# An antibody Fv against a Rad60/SUMO-like domain

The binder covers a surface of strands and loops on a Rad60/SUMO-like domain-containing protein from Pentapetalae, where exposed hydrophobic side chains lie among many acidic ones.

Target: MVRAVEESVRKDLDAALQSSPKSVAKEPVEPPPSDREKLVISIQDKDGLKQFRVYMDDKFERLFKMYADRIKVDTKNLVFCFDGDKINPAATPNSLEMEENDIIEVHVKST

Starting design: VH: EVKLVESEGGLVQPGSSMKFSCTASGFKRIKRRMAWVRQVPGKGLEWVANIGRKSDDADYLDSLKSRFIISRDNAKNILYLQMSSLKSEDTATYYCARGLSRLELDYWGQGTTLTVSS VL: DIVMTQSQKFMSTSVGDRVSVTCKASQNIYSYLAWYQQKPGQSPKALIYSASTRFSGVPDRFTGSGSGTDFTLTINNVQSEDLAYFCQQAVSPPSTFGGGTKLEIK

Backbone model:
């Protein structure tokens, strides 16, 4: 095991890759929030592409509310998808392993 | 640098089966929808199928879904197209491509040619 | 299926010219349209998506416009290697492509 923990002893293996190492938790205690990693995400809807700069560790519920408020639709009426899968509003760009300019597609609920 | 390379094509008889693979090279695992598009002589480009990044959903051109199966091995960065009951109209150059969105494509492979003929 | 029509299969032009390649959809596809370039002996390459957004690294001499059913790819400063252009509707599967427009360079 190595986990790393060990590190502390206690690692590596679960180095599970980190294509997105942004959720480092311990002792990063990062005082300057301006150092939090950001990402540009594109939202594609019927009118084209709109770009948003978000923190990698912010929940999508904030982005979805900002988008819905701008187009004047209740978020309950929208479905947000990444790669064809519905996005959990509690997820983060980190947890979906998103990259710069990745596209979220927006659909209006018709059910 | 992401580079997509399709497996070698070939000449086969009608009724045969064939499987294409597409290997992504580069140090990033492809975490996007992947697609197959073919270029039919005289008819241009035809979208064949795509598959989601988790391999849990696929869309097919309706006329092909009974004979063609798209799949992927995410650990190896390989996309597959299994083709059965091949017909002369399946003669084409087959491209693998990475999805930018559900249907839009940002990177294309070099292409591999299938000829189905007696 | 949504039929994508590129009514001009060939267009004669010269290096340095400005040309417009058109694409018409059989029904409203909003802005879900992509453009691809294909040079002789090469695979297609992405140029434009969402009707007007250039793919990374694409020169600004390529401009996409239109929405709904009528779309245009404008190519400024045509170069000797600008050969074939295809549009694609990306609104619903099965996705469909236009028949292509080939530039014949003098």

Both structures and outcomes are computed, so each verdict comes from a prediction rather than an experiment. Numbering runs sequentially along each chain, not by an antibody convention. Binder residues are marked heavy or light; all others belong to the target. Each trial modifies, and is compared with, the template, meaning the best design so far.

## The CDR loops and the edges of the site

Trial 1. In the first CDRs, heavy Ile30 has no steady contact, heavy Lys31 forms a salt bridge with Glu97, and light Ser31 grazes Lys46, Asp47 and Gly48. Should heavy Ile30Ser + heavy Lys31Val + light Ser31Ala bind worse than the template?

Result: No, it is predicted to bind better and becomes the template. The salt bridge goes, but heavy Ser30 rests against Glu97 and hydrogen-bonds to Glu99, while light Ala31 forms a backbone-to-backbone hydrogen bond with Lys46. Either gain may contribute.

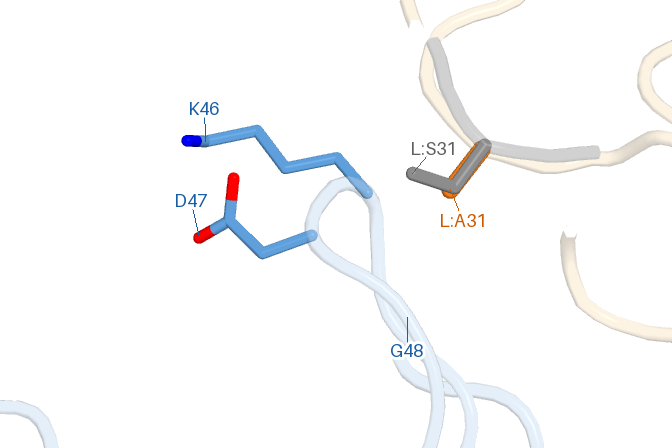
Light Ser31Ala beside Lys46, Asp47 and Gly48, with the old side chain gray, the new one orange and target residues blue. The close-ups each come from a single predicted structure, whose polar contacts are dashed; the text counts only contacts that most of the models share.

Trial 2. Heavy Gly52 in CDR-H2 brushes Asp83, heavy Ser101 in CDR-H3 contacts Ile103, and light Ala90 in CDR-L3 has no steady contact. Would heavy Gly52Ser + heavy Ser101Val + light Ala90Val make a poorer binder?

Result: Yes, a far poorer one in the prediction, with no reliable pose to explain why.

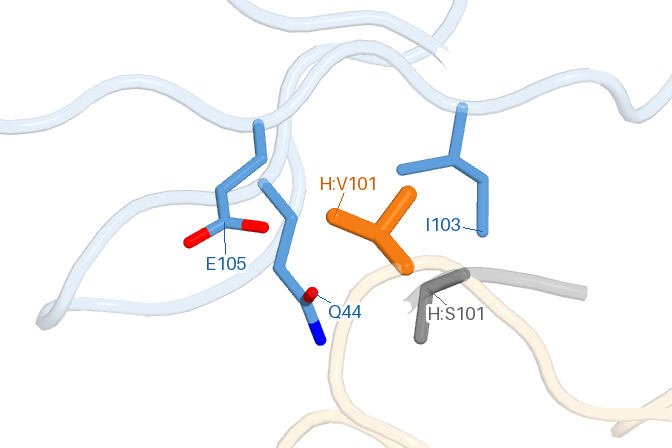
Heavy Ser101Val with target Gln44, Ile103 and Glu105.

Trial 3. Heavy Arg32 touches Phe82, bonds to the Glu97 backbone and pairs with Asp102; light Pro93 in CDR-L3 has no steady contact. With two replacements repeated, would heavy Arg32Lys + heavy Gly52Ser + heavy Ser101Val + light Pro93Leu leave binding unchanged?

Result: No, predicted binding increases, and all four are carried forward. Heavy Val101 nestles against Gln44, Ile103 and Glu105. The pose shifts, and heavy Arg29 takes over the former contacts of heavy Arg32. Both changes plausibly help. Since the repeated replacements are tolerated here, light Ala90Val becomes the suspect in trial 2.

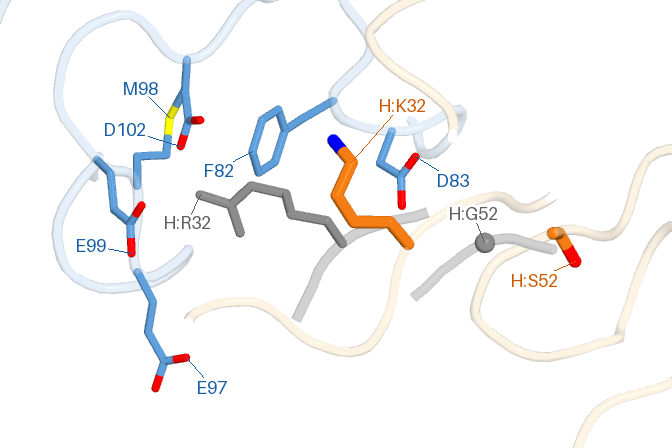
Heavy Arg32Lys + heavy Gly52Ser with target Phe82, Asp83, Glu97 and Asp102.

Trial 4. Light Leu33 in CDR-L1 makes no lasting target contact. Should light Leu33Phe bind worse than the template?

Result: No, it is expected to bind better and is kept. The phenylalanine also stays off the target, but heavy Arg102 gains a backbone hydrogen bond to Glu105. The effect is presumably indirect, perhaps through packing beneath the loops.

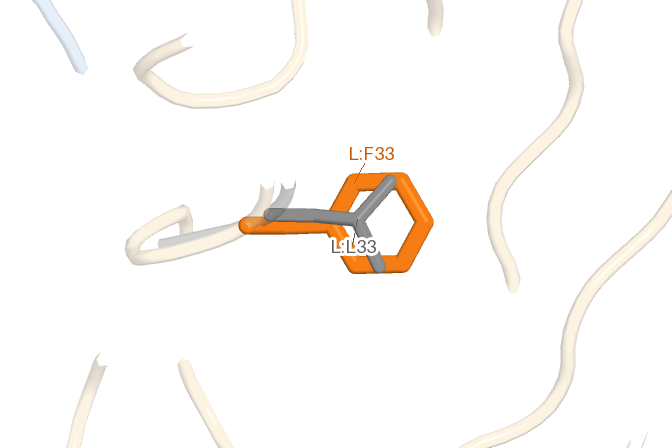
Light Leu33Phe, with no target residue near enough to draw.

## The acidic loops and neighboring strands

Trial 5. Heavy Lys28 touches Glu99, heavy Lys32 touches Asp83, and light Tyr49, in the framework, covers Leu49 and Ile103. Suppose heavy Lys28Asn + heavy Lys32Ala + light Tyr49Phe were present: would the binder be poorer?

Result: Yes, it is modelled as poorer. Heavy Asn28 hydrogen-bonds to Glu99 and light Phe49 keeps both partners, but heavy Ala32 scarcely reaches Asp83. Losing positive charge beside acidic loops may matter, as may losing the tyrosine hydroxyl.

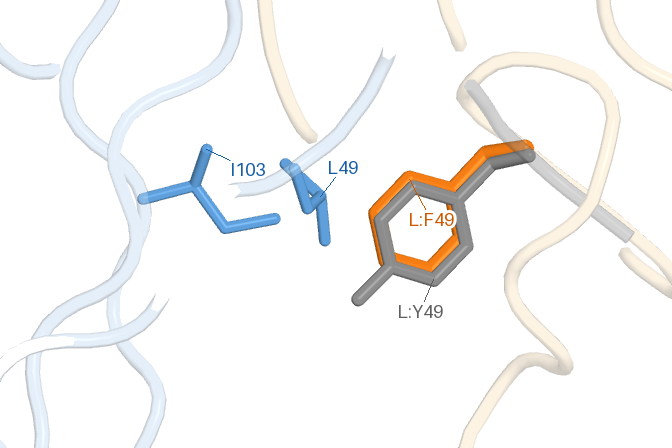
Light Tyr49Phe with target Leu49 and Ile103.

Trial 6. In CDR-H1, heavy Arg29 engages Phe82, Glu97 and Asp102, and heavy Lys32 meets Asp83. Heavy Arg33 contacts Asp83 and Gly84 and pairs with Glu105. Would binding stay the same with heavy Arg29Leu + heavy Lys32Tyr + heavy Arg33Asn?

Result: No, computed binding falls sharply, and no dependable pose emerges. Removing three positive charges probably undermines the match to this acidic surface.

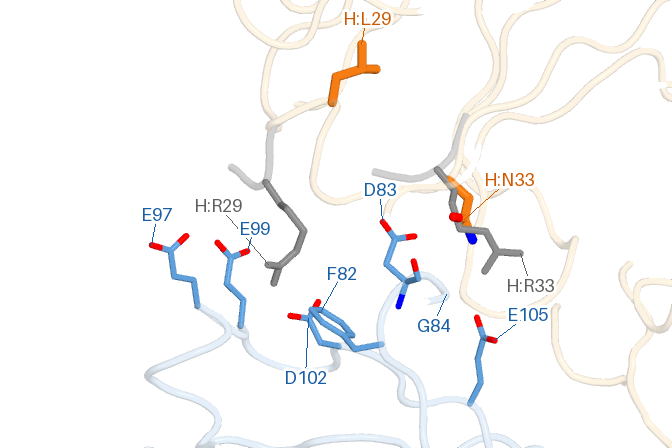
Heavy Arg29Leu + heavy Arg33Asn, laid onto the earlier pose, with target Phe82, Asp83, Asp102 and Glu105.

Trial 7. Heavy Arg29 pairs with Asp102, heavy Val101 lies across the strands, and light Tyr30 touches Lys46. Light Tyr32 covers Gln44, Asp45 and Lys46, bonding to the last one's backbone. Should heavy Arg29Thr + heavy Val101Thr + light Tyr30Ser + light Tyr32Asn bind worse?

Result: Yes, far worse by prediction. In a shifted pose, heavy Thr29 disengages, heavy Thr101 loses Gln44, and light Asn32 only grazes it. Shorter side chains apparently loosen both chains' hold.

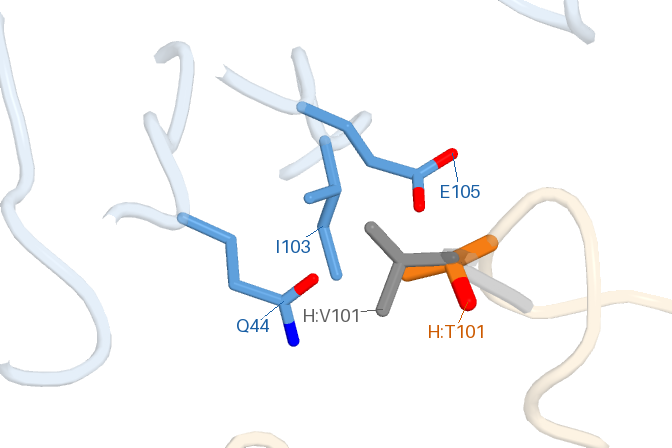
Heavy Val101Thr with target Gln44, Ile103 and Glu105.

Trial 8. Heavy Arg53 in CDR-H2 leans on Asp83 and forms a salt bridge with Asp85. Would heavy Arg53Asp make a poorer binder?

Result: Yes, a poorer one is predicted. The new carboxylate sits near both aspartates, so repulsion likely replaces attraction.

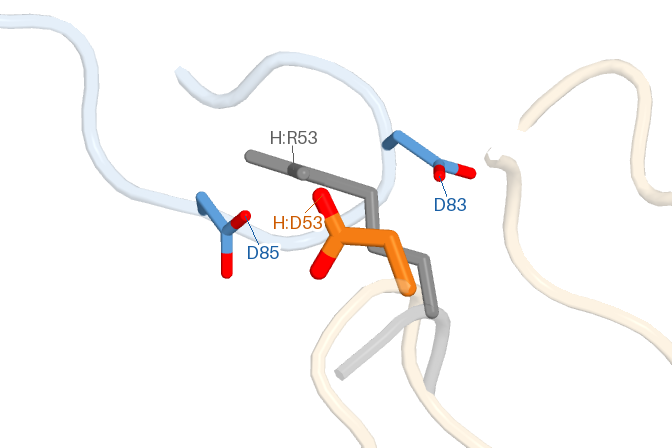
Heavy Arg53Asp with target Asp83 and Asp85.

Trial 9. Heavy Arg29 and heavy Arg33 pair with Asp102 and Glu105, and light Tyr30 touches Lys46. Light Ser50 in CDR-L2 hydrogen-bonds to Gln44 and abuts Gly48. Would heavy Arg29Met + heavy Arg33His + light Tyr30Phe + light Ser50Asn leave binding unchanged?

Result: No, modelled binding drops steeply, and the placement is uncertain. Losing the arginine salt bridges is a plausible cause, though no replacement is isolated.

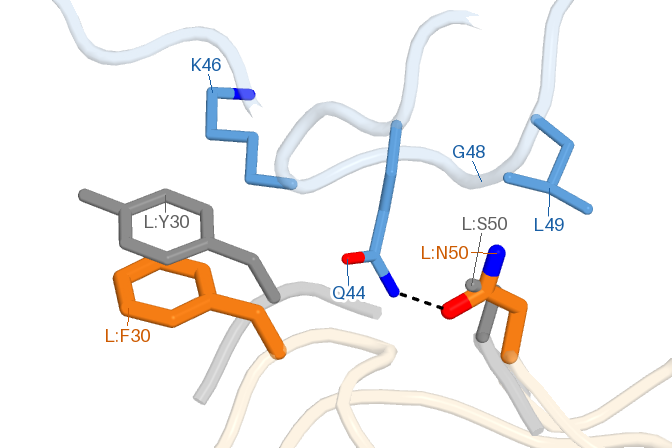
Light Ser50Asn + light Tyr30Phe with target Gln44, Lys46, Gly48 and Leu49.

Trial 10. Heavy Arg33 and heavy Arg53 pair with Glu105 and Asp85, light Tyr49 covers Leu49 and Ile103, and light Ser50 bonds to Gln44. Should heavy Arg33Ser + heavy Arg53Tyr + light Tyr49Met + light Ser50Gln bind worse?

Result: Yes, it is expected to bind far worse. Both new heavy residues make backbone hydrogen bonds to Asp83, and both new light residues still touch the target. That apparently cannot offset the lost salt bridges and the lost bond to Gln44.

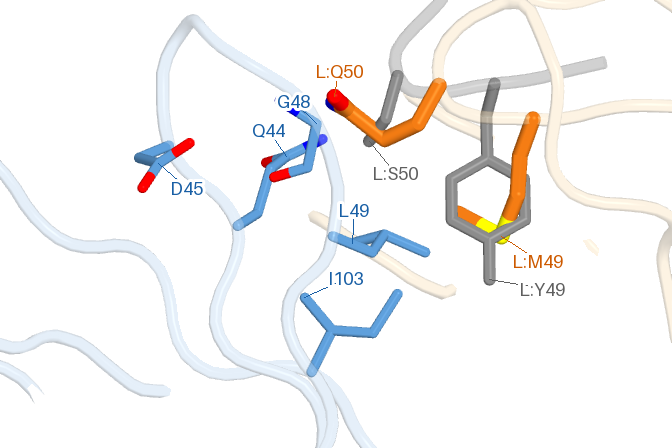
Light Ser50Gln + light Tyr49Met with target Gln44, Gly48, Leu49 and Ile103.

## The strand face around target Gln44

Trial 11. Light Ser50 sits against Gly48 and bonds to Gln44. Suppose light Ser50Asp were present: would the binder be poorer?

Result: Yes, much poorer in the model, which finds no trustworthy pose. This spot may lack the room or water access that a carboxylate needs.

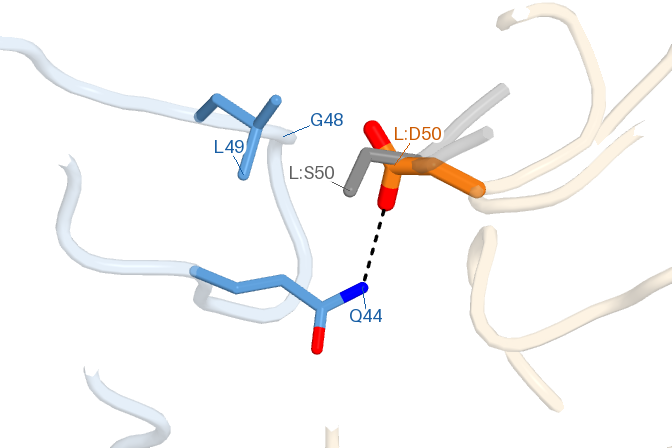
Light Ser50Asp with target Gln44, Gly48 and Leu49.

Trial 12. Heavy Arg102 in CDR-H3 lies along Gln44 and Glu105, hydrogen-bonding to both and to the Val106 backbone. If heavy Arg102Ser were the only difference, would binding remain the same?

Result: No, predicted binding decreases. Serine keeps the bonds to Gln44 and Glu105 but loses the packing and the Val106 bond, suggesting that arginine's reach matters.

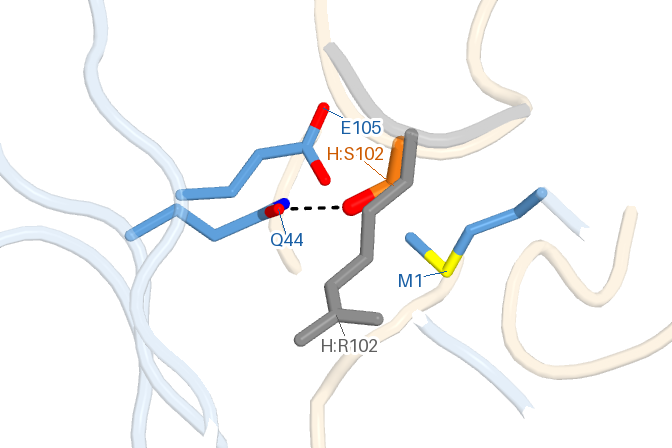
Heavy Arg102Ser, with the old binder laid onto the new pose, near target Met1, Gln44 and Glu105.

Trial 13. Light Tyr32 spans Gln44 to Lys46 and bonds to the Lys46 backbone. Should light Tyr32Asn alone bind worse than the template?

Result: Yes, far worse as computed, without a reliable pose. Asparagine probably cannot replace the ring's broad contact, which could also explain much of trial 7.

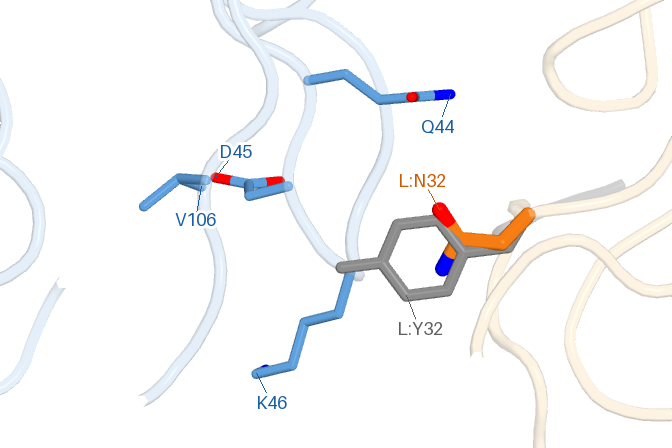
Light Tyr32Asn with target Gln44, Asp45, Lys46 and Val106.

Trial 14. Heavy Arg33 pairs with Glu105, while heavy Arg102 and heavy Glu104 both bond to Gln44. Would heavy Arg33Pro + heavy Arg102Ile + heavy Glu104Gly make a poorer binder?

Result: Yes, a far poorer one is predicted. Heavy Pro33 retains only Asp83, heavy Ile102 skims Glu105 and His107, and heavy Gly104 loses contact. Heavy Leu100 and heavy Val101 also leave Ile103, so the polar contacts may help position the hydrophobic ones.

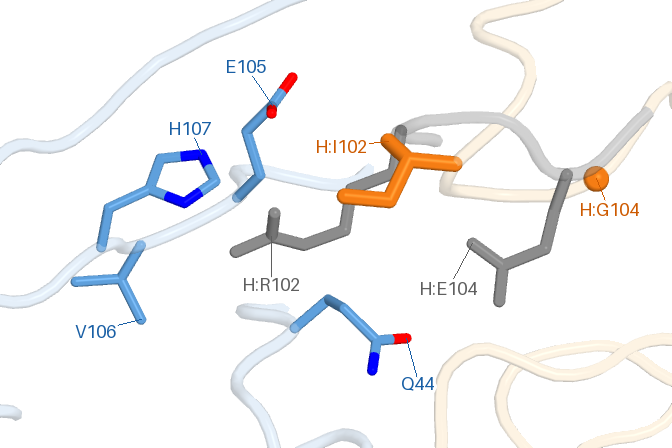
Heavy Arg102Ile + heavy Glu104Gly with target Gln44, Glu105, Val106 and His107.

Trial 15. Heavy Arg53 pairs with Asp85, light Tyr32 spans Gln44 to Lys46, and light Tyr49 covers Leu49 and Ile103. Would binding hold steady with heavy Arg53Asn + light Tyr32Asp + light Tyr49Phe?

Result: No, expected binding decreases greatly, and the pose is unresolved. Given trial 13, losing the light Tyr32 ring may be enough.

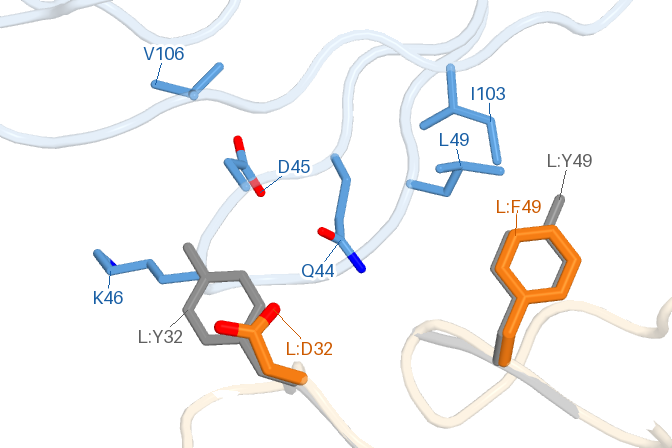
Light Tyr32Asp + light Tyr49Phe, laid onto the earlier pose, with target Gln44, Lys46, Leu49 and Ile103.

Trial 16. Light Tyr49 rests on the hydrophobic pair Leu49 and Ile103. Should light Tyr49Trp bind worse than the template?

Result: Yes, it is predicted to bind far worse. Tryptophan keeps both partners and adds Gln44, but heavy Arg29, heavy Arg33 and heavy Arg102 each lose packing. The larger ring may nudge the heavy chain out of place.

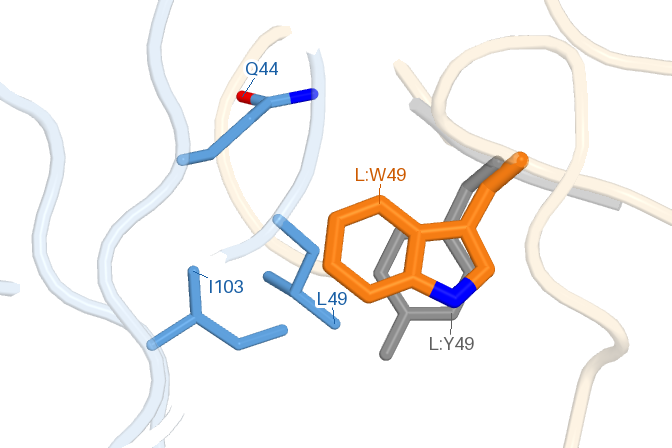
Light Tyr49Trp with target Gln44, Leu49 and Ile103.

## The whole interface

The best design is the template from trial 4, which also carries the replacements from trials 1 and 3. It is predicted to bind far better than the start, with a confidently modelled interface.

Final design: VH: EVKLVESEGGLVQPGSSMKFSCTASGFKRSVKRMAWVRQVPGKGLEWVANISRKSDDADYLDSLKSRFIISRDNAKNILYLQMSSLKSEDTATYYCARGLVRLELDYWGQGTTLTVSS VL: DIVMTQSQKFMSTSVGDRVSVTCKASQNIYAYFAWYQQKPGQSPKALIYSASTRFSGVPDRFTGSGSGTDFTLTINNVQSEDLAYFCQQAVSLPSTFGGGTKLEIK

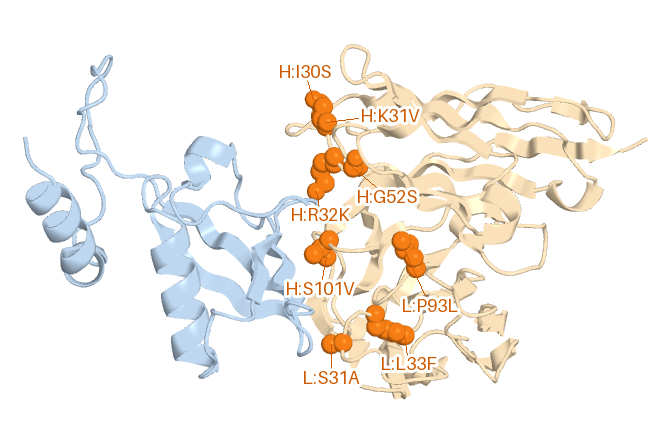
The final complex, with the target pale blue, the binder pale orange and side chains that differ from the start as orange spheres.

The predictions favor long, positive side chains facing the target's acids: heavy Arg29 at Asp102, heavy Arg33 at Asp83 and Glu105, and heavy Arg53 at Asp85. Over the strands, the favored design places hydrophobic heavy Leu100 and heavy Val101 on Ile103, with heavy Arg102 and heavy Glu104 hydrogen-bonding to Gln44. Of these, only heavy Arg53 and heavy Arg102 are tested singly.

On the light chain, the predictions favor tyrosines at positions 32 and 49, a small neutral serine at 50, and phenylalanine behind the interface at 33. They disfavor acids at heavy 53 or light 50, a short polar residue at light 32, tryptophan at light 49, and stripping arginines from the heavy chain's contact face.